A glutamine on one of the target's helices stands out at this site, since the starting nanobody both packs against it and makes a hydrogen bond to it. The target is a STAS/SEC14 domain-containing protein from Chloroflexota. Every structure and binding effect described here comes from calculation, not experiment.

Target: MVIRPLEIQNAYATYDETTRIVHVTYRGSLDSEVSSAVYEWLNRLIEMVGAEAIFGQIWDFRNVDQFMPDNLQDARKNSRIMNLKQNTGRFPVAMIVKDYYQEEILRGPMKNVPENTRKAIVHSTKDGLAFLQRWHIDNAPESE

Starting nanobody: EVQLVESGGGLVQAGGSLRLSCVASGITLGNGLQAWYRQPPGNERDWVATIVGGYTFYADSVKGRFTVSRDNAKNTLYLQMNSLEPEDTATYYCWDFAGRIWGQGTLVTVSS

The two are predicted to dock like this:
Amino acid sequence: MVIRPLEIQNAYATYDETTRIVHVTYRGSLDSEVSSAVYEWLNRLIEMVGAEAIFGQIWDFRNVDQFMPDNLQDARKNSRIMNLKQNTGRFPVAMIVKDYYQEEILRGPMKNVPENTRKAIVHSTKDGLAFLQRWHIDNAPESE
Amino acid sequence: EVQLVESGGGLVQAGGSLRLSCVASGITLGNGLQAWYRQPPGNERDWVATIVGGYTFYADSVKGRFTVSRDNAKNTLYLQMNSLEPEDTATYYCWDFAGRIWGQGTLVTVSS
């Protein structure tokens, strides 16, 4: 067991040591305080196990009722800071949404990212896993 | 020592079936990510199938004909290959993500 799950009112985050997949689930109102707690937990995880140990991340937004306006800007900032510190280009990320509204909200943070197939918006856990494993097939190191 | 050892390859006529096994030692497969790849003679290694948790994924060329499965009591990964075609001729390798380890391979030859 590497790190305790994060359990707070509007978020749950865990690392499955067998699959090497990070699972983040949000619910209810998603604000800057909730997302900051998740990113702090995630940064500690990556420092403990290293980015290479992580197969990928699944972020489940399907039970989020409200995306608070300040959260979108803070999430972009926190993600950018984490990417600079933690070499997060070594693993893919899938974001599960329930509908077009959530897709549009999340796609905003992705619009200004260089052409990069590391992140995807999907509609089910199965499709998220399909994306994660496909990314590794497509991005395996040529020499090992 | 950590090892993956494939077996079950051989010569089979087109339309036939084979089951490949990949026995792990020194590492537990569990619900982790394992995959089958194959390398046709003179060609690059191609992805065939992946199992992770309770989910399976297949290359388009083998969907409906191949089934990947895992028996955790035996710490063994399987590939059931049905309706084999000459194009399936290859050395088949298993791979474990957590261990970053390949097996030695088992040759499957499908004759017409």

Numbering runs sequentially along each chain, with no antibody scheme. The glutamine is the target's Q133, and its hydrogen-bond partner is T50 in the binder's CDR2. Also in CDR2, Y55 and F57 lie along the same helix and V52 meets the target's T19, while framework W47 covers Q133 and I137. From CDR1, L33 touches the target's F55. In CDR3, F97 sits against the target's R20, I54, F55 and H136, and R100 hydrogen-bonds to the backbone of E52. Each design is built on the incumbent, the best so far, and compared with it.

## Design 1: F57S and A98D

F57S with A98D, set against the incumbent, is predicted to bind far more weakly. The binder's F57 had covered L129, A130 and Q133 on the target helix, and A98 in CDR3 had only grazed R20. The variant finds no reliable pose, so there are no new contacts to read. Serine gives up a broad nonpolar face and aspartate brings in a charge, and either could be responsible. Neither is kept.

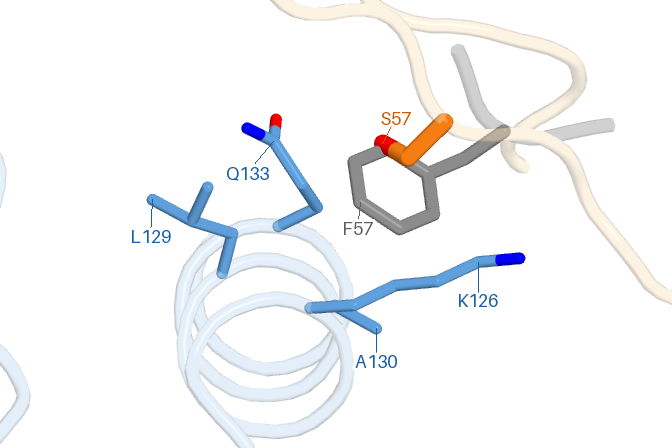
F57S beside the target's K126, L129, A130 and Q133, with the old side chain gray, the new one orange and target residues blue. Dashes in these pictures mark polar contacts in a single prediction; only those that persist from model to model count as bonds in the text.

## Design 2: A98V

The verdict on A98V is essentially unchanged predicted binding. Valine rests properly against the target's R20, which alanine hardly reached, but the binder's neighboring F97 loses its contact with H136. The gain and the loss may simply cancel. The starting design remains the incumbent.

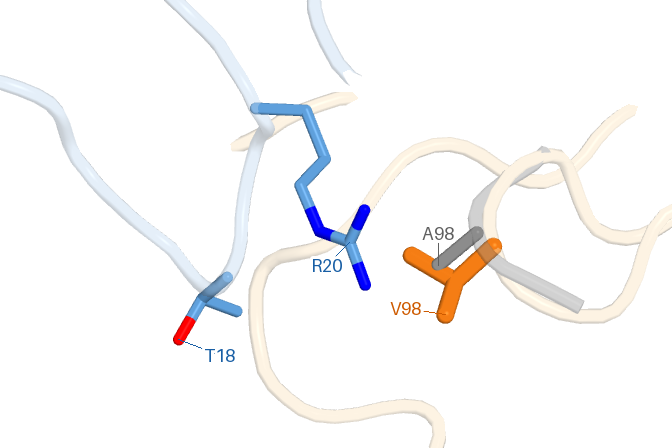
A98V with the target's T18 and R20.

## Design 3: N31K

With N31K, predicted binding deteriorates relative to the incumbent. This CDR1 position sits at the rim, and both asparagine and lysine only brush the target's T18 and T19, so the contacts don't explain the drop. A positive charge may be unwelcome near the target's R20, but that is a guess. N31 stays.

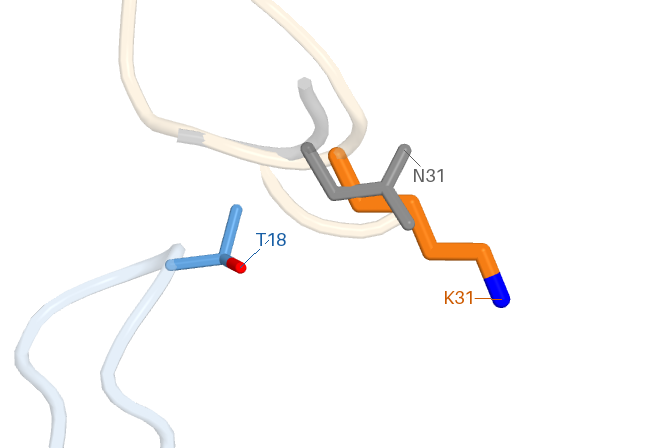
N31K next to the target's T18.

## Design 4: T50V

Here T50V sharply lowers predicted binding. The binder's T50 both packs against the target's Q133 and hydrogen-bonds to it, and with valine the complex has no dependable pose. Valine is nearly the same shape as threonine, with a methyl in place of the hydroxyl. That points to the hydrogen bond as the important loss, perhaps because the glutamine amide would be left enclosed without a partner. T50 is retained.

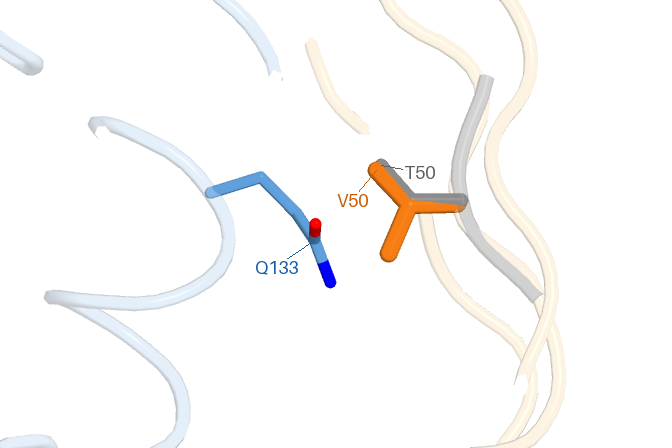
T50V and the target's Q133.

## Design 5: F97W and A98V

Introduce F97W together with A98V and you get an improvement in predicted binding. In CDR3, tryptophan meets the same target residues as phenylalanine did, R20, I54, F55 and H136, while valine firms up the contact with R20. The larger indole plausibly fills this partly hydrophobic patch more completely.

Since A98V alone made little difference, the tryptophan is the likelier source of the gain, though it is never tested without the valine. Both mutations pass into the new incumbent.

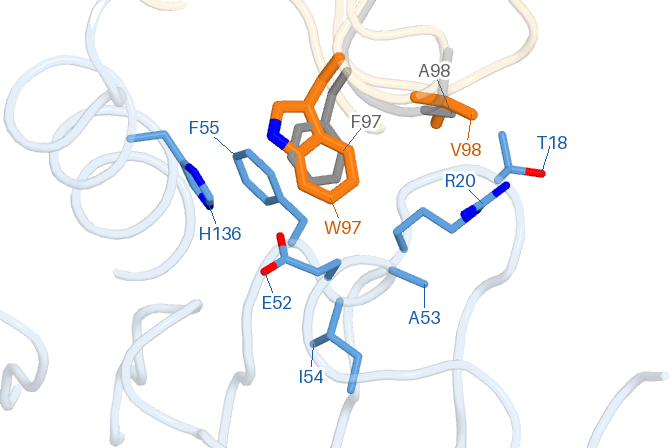
F97W and A98V among target residues including R20, I54, F55 and H136.

## Design 6: Y55F

Y55F and the incumbent come out about equivalent in predicted binding. At this CDR2 position of the binder, phenylalanine lies against the target's K126 and L129 just as tyrosine does. The ring appears to do the work, with the hydroxyl adding little. The incumbent keeps its tyrosine.

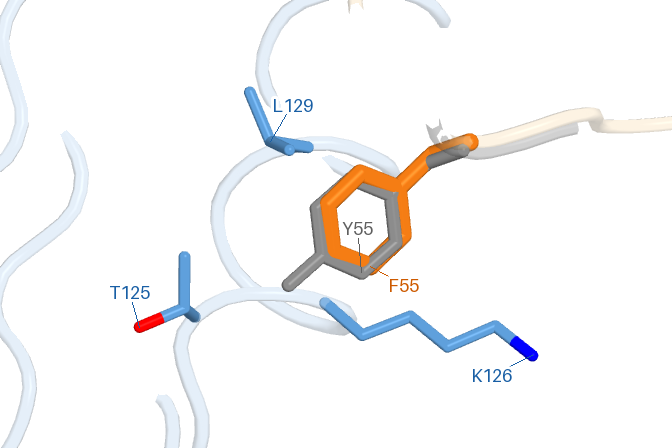
The binder's Y55F against the target's T125, K126 and L129.

## Design 7: Y55N

For Y55N, the verdict is reduced binding in the prediction. Asparagine still touches the target's L129 but no longer reaches K126. A lysine offers a run of methylenes for a ring to lie on, and a short polar amide is presumably a poor substitute there. The mutation is dropped.

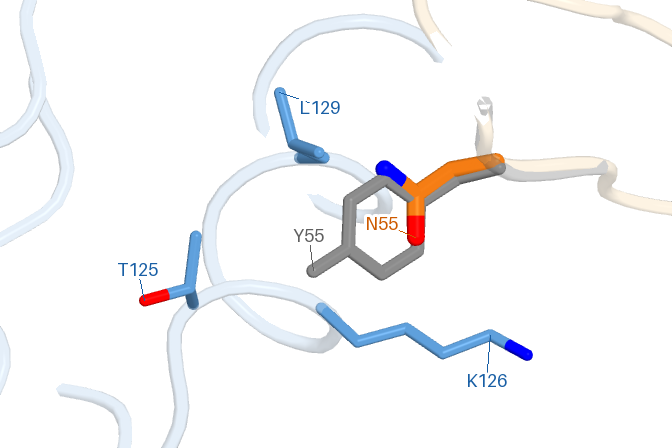
Y55N alongside the target's T125, K126 and L129.

## Design 8: F57P

With F57P, modelled binding falls far below that of the incumbent. The binder's F57 now spans the target's K126, L129, A130 and Q133, and the proline variant cannot be placed with any confidence. Proline removes the aromatic face and also restricts the backbone, so lost packing and a distorted CDR2 are both plausible causes. F57 stays.

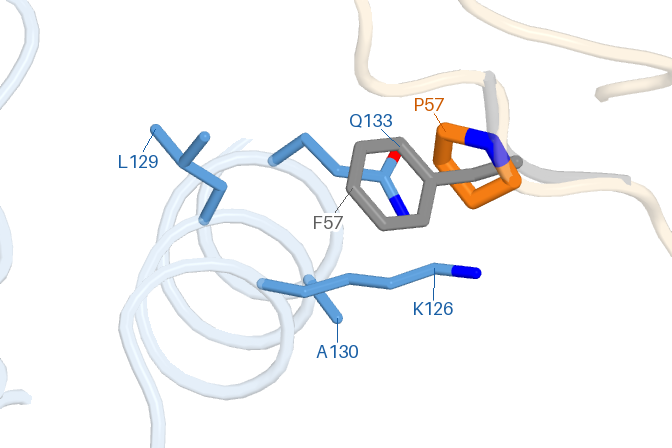
F57P, laid onto the earlier design's pose, with the target's K126, L129, A130 and Q133.

## Design 9: N31D

Here N31D keeps predicted binding roughly steady. In this incumbent the binder's N31 rests on the target's T18, whereas aspartate only skims T18 and T19. The slightly looser contact seems to cost nothing. So this rim position accepts a short acid where it did not accept lysine, but there is no gain and N31 remains.

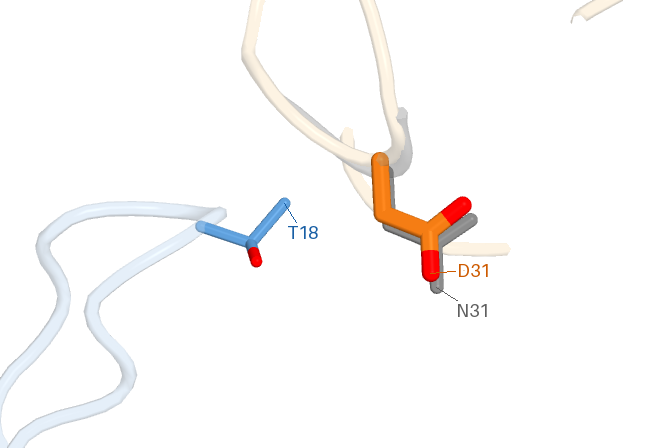
N31D near the target's T18.

## Design 10: V98Q

Put in V98Q and the result is a decline in predicted binding. Glutamine lies against the target's R20, as valine did, but the changes spread further: the binder's L33 picks up Q133 while its V52 loses T19. I would infer that the longer side chain nudges the nanobody into a less favorable seat. V98 is kept.

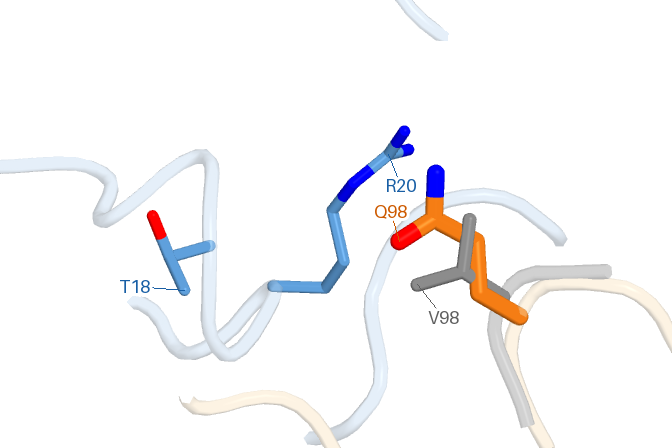
V98Q with the target's T18 and R20.

## Design 11: V52I

V52I, compared with the incumbent, is predicted to bind more strongly. Valine at this CDR2 position touched only the target's T19. Isoleucine keeps that contact and also reaches L129 and Q133, bridging the target's loop and helix. One extra carbon apparently fills a gap while preserving the branched, nonpolar character of the side chain. This design becomes the incumbent.

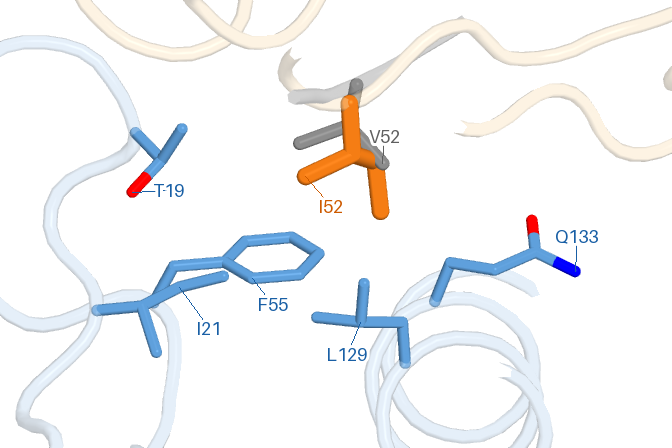
V52I amid the target's T19, I21, F55, L129 and Q133.

## Design 12: Y55R

The computed verdict on Y55R is greatly reduced binding. The binder's tyrosine now covers the target's T125, K126 and L129, and with arginine no convincing pose emerges. Arginine trades a rigid ring for a flexible chain and would put a positive charge beside K126. Taken with the phenylalanine and asparagine results, this suggests the position wants an uncharged aromatic ring. Y55 stays.

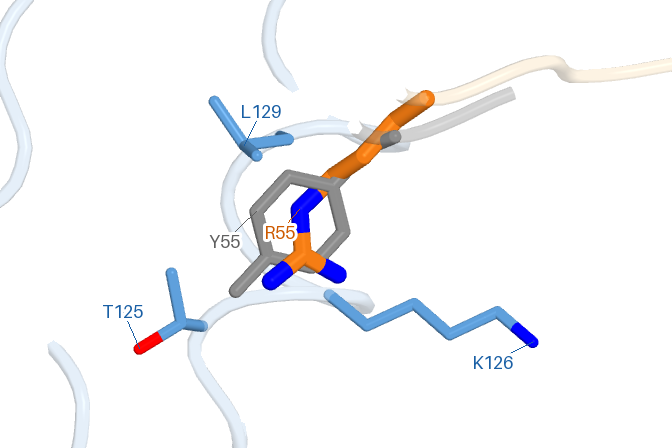
Y55R beside the target's T125, K126 and L129.

## Design 13: F57I

With F57I, predicted binding deteriorates steeply from the incumbent's. Isoleucine holds on to the target's L129 and A130 but loses K126 and Q133, and the binder's I52 also comes away from Q133. Hydrophobicity alone is evidently not enough. The flat ring probably provides the reach needed to span these turns of helix, which fits the poor showing of the proline and serine designs too. The phenylalanine is retained.

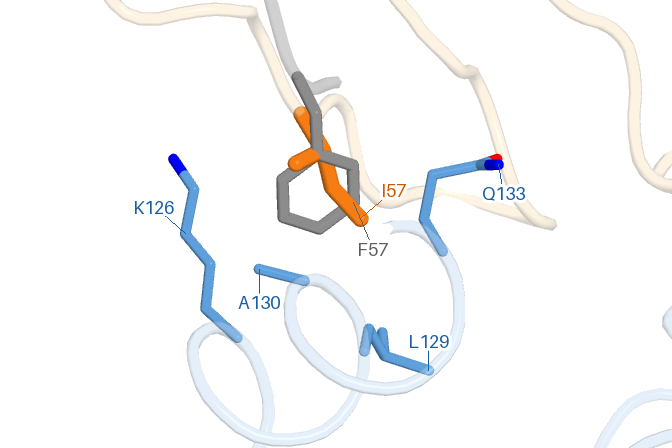
F57I against the target's K126, L129, A130 and Q133.

## Design 14: V98L

Here V98L lowers predicted binding by a wide margin. Leucine still contacts the target's R20, but the binder's W47 loses Q133, and its I52 leaves L129 and Q133 for the target's F55. As with glutamine, a longer side chain here seems to shift the whole nanobody, this time loosening its hold on the helix. Since one is polar and the other nonpolar, size looks like the shared problem. V98 stays.

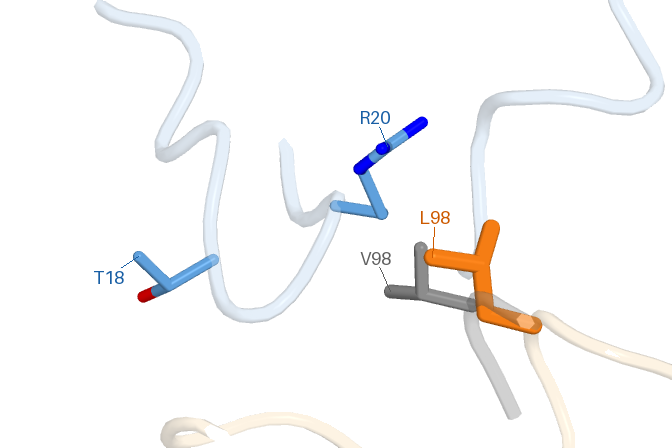
V98L next to the target's T18 and R20.

## Design 15: N31D and I52Q

Combine N31D with I52Q and you get a large decline in predicted binding. The binder's N31 was only glancing off T18 and T19, whereas its I52 was tucked against T19, L129 and Q133. The variant has no trustworthy pose. N31D alone was neutral on an earlier incumbent, so suspicion falls on the polar glutamine in a space that suited isoleucine, although I52Q is not tested by itself. Neither is carried forward.

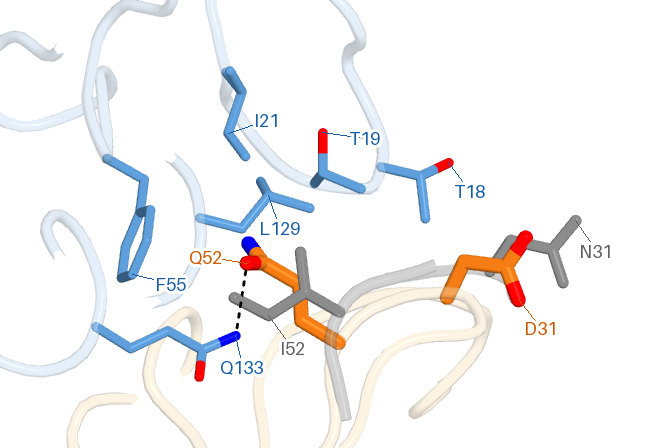
I52Q and N31D with target residues including T18, T19, L129 and Q133.

## What the target wants

The best design overall is design 11, carrying V52I, F97W and A98V. It is predicted to bind far better than the starting nanobody, and its interface is modelled with confidence.

Final nanobody: EVQLVESGGGLVQAGGSLRLSCVASGITLGNGLQAWYRQPPGNERDWVATIIGGYTFYADSVKGRFTVSRDNAKNTLYLQMNSLEPEDTATYYCWDWVGRIWGQGTLVTVSS

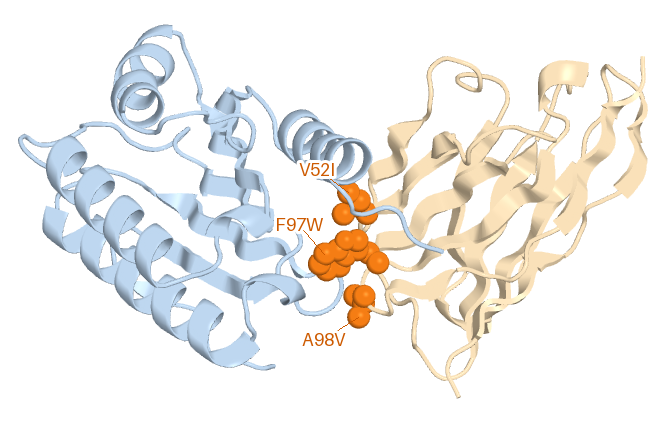
The whole final complex, with the target pale blue, the binder pale orange and the side chains that differ from the start as orange spheres.

Along the target helix, the predictions favor a closely fitted CDR2. The binder needs the hydroxyl of T50 for Q133, the ring of F57 across K126, L129, A130 and Q133, and tyrosine or phenylalanine at 55 over K126 and L129. Isoleucine is preferred at 52, where it links the target's T19 to the helix.

In CDR3 they favor tryptophan at 97, which in the final model lies against the target's R20, A53, I54, F55 and H136, paired with a compact valine at 98 against R20. The binder's L33, W47 and R100 keep their starting contacts, but they are never mutated, so their importance is untested.

The predictions argue against removing the hydroxyl at binder position 50, giving up the rings at 55 or 57, lengthening 98 to leucine or glutamine, putting lysine at 31 and, less certainly, making 52 polar.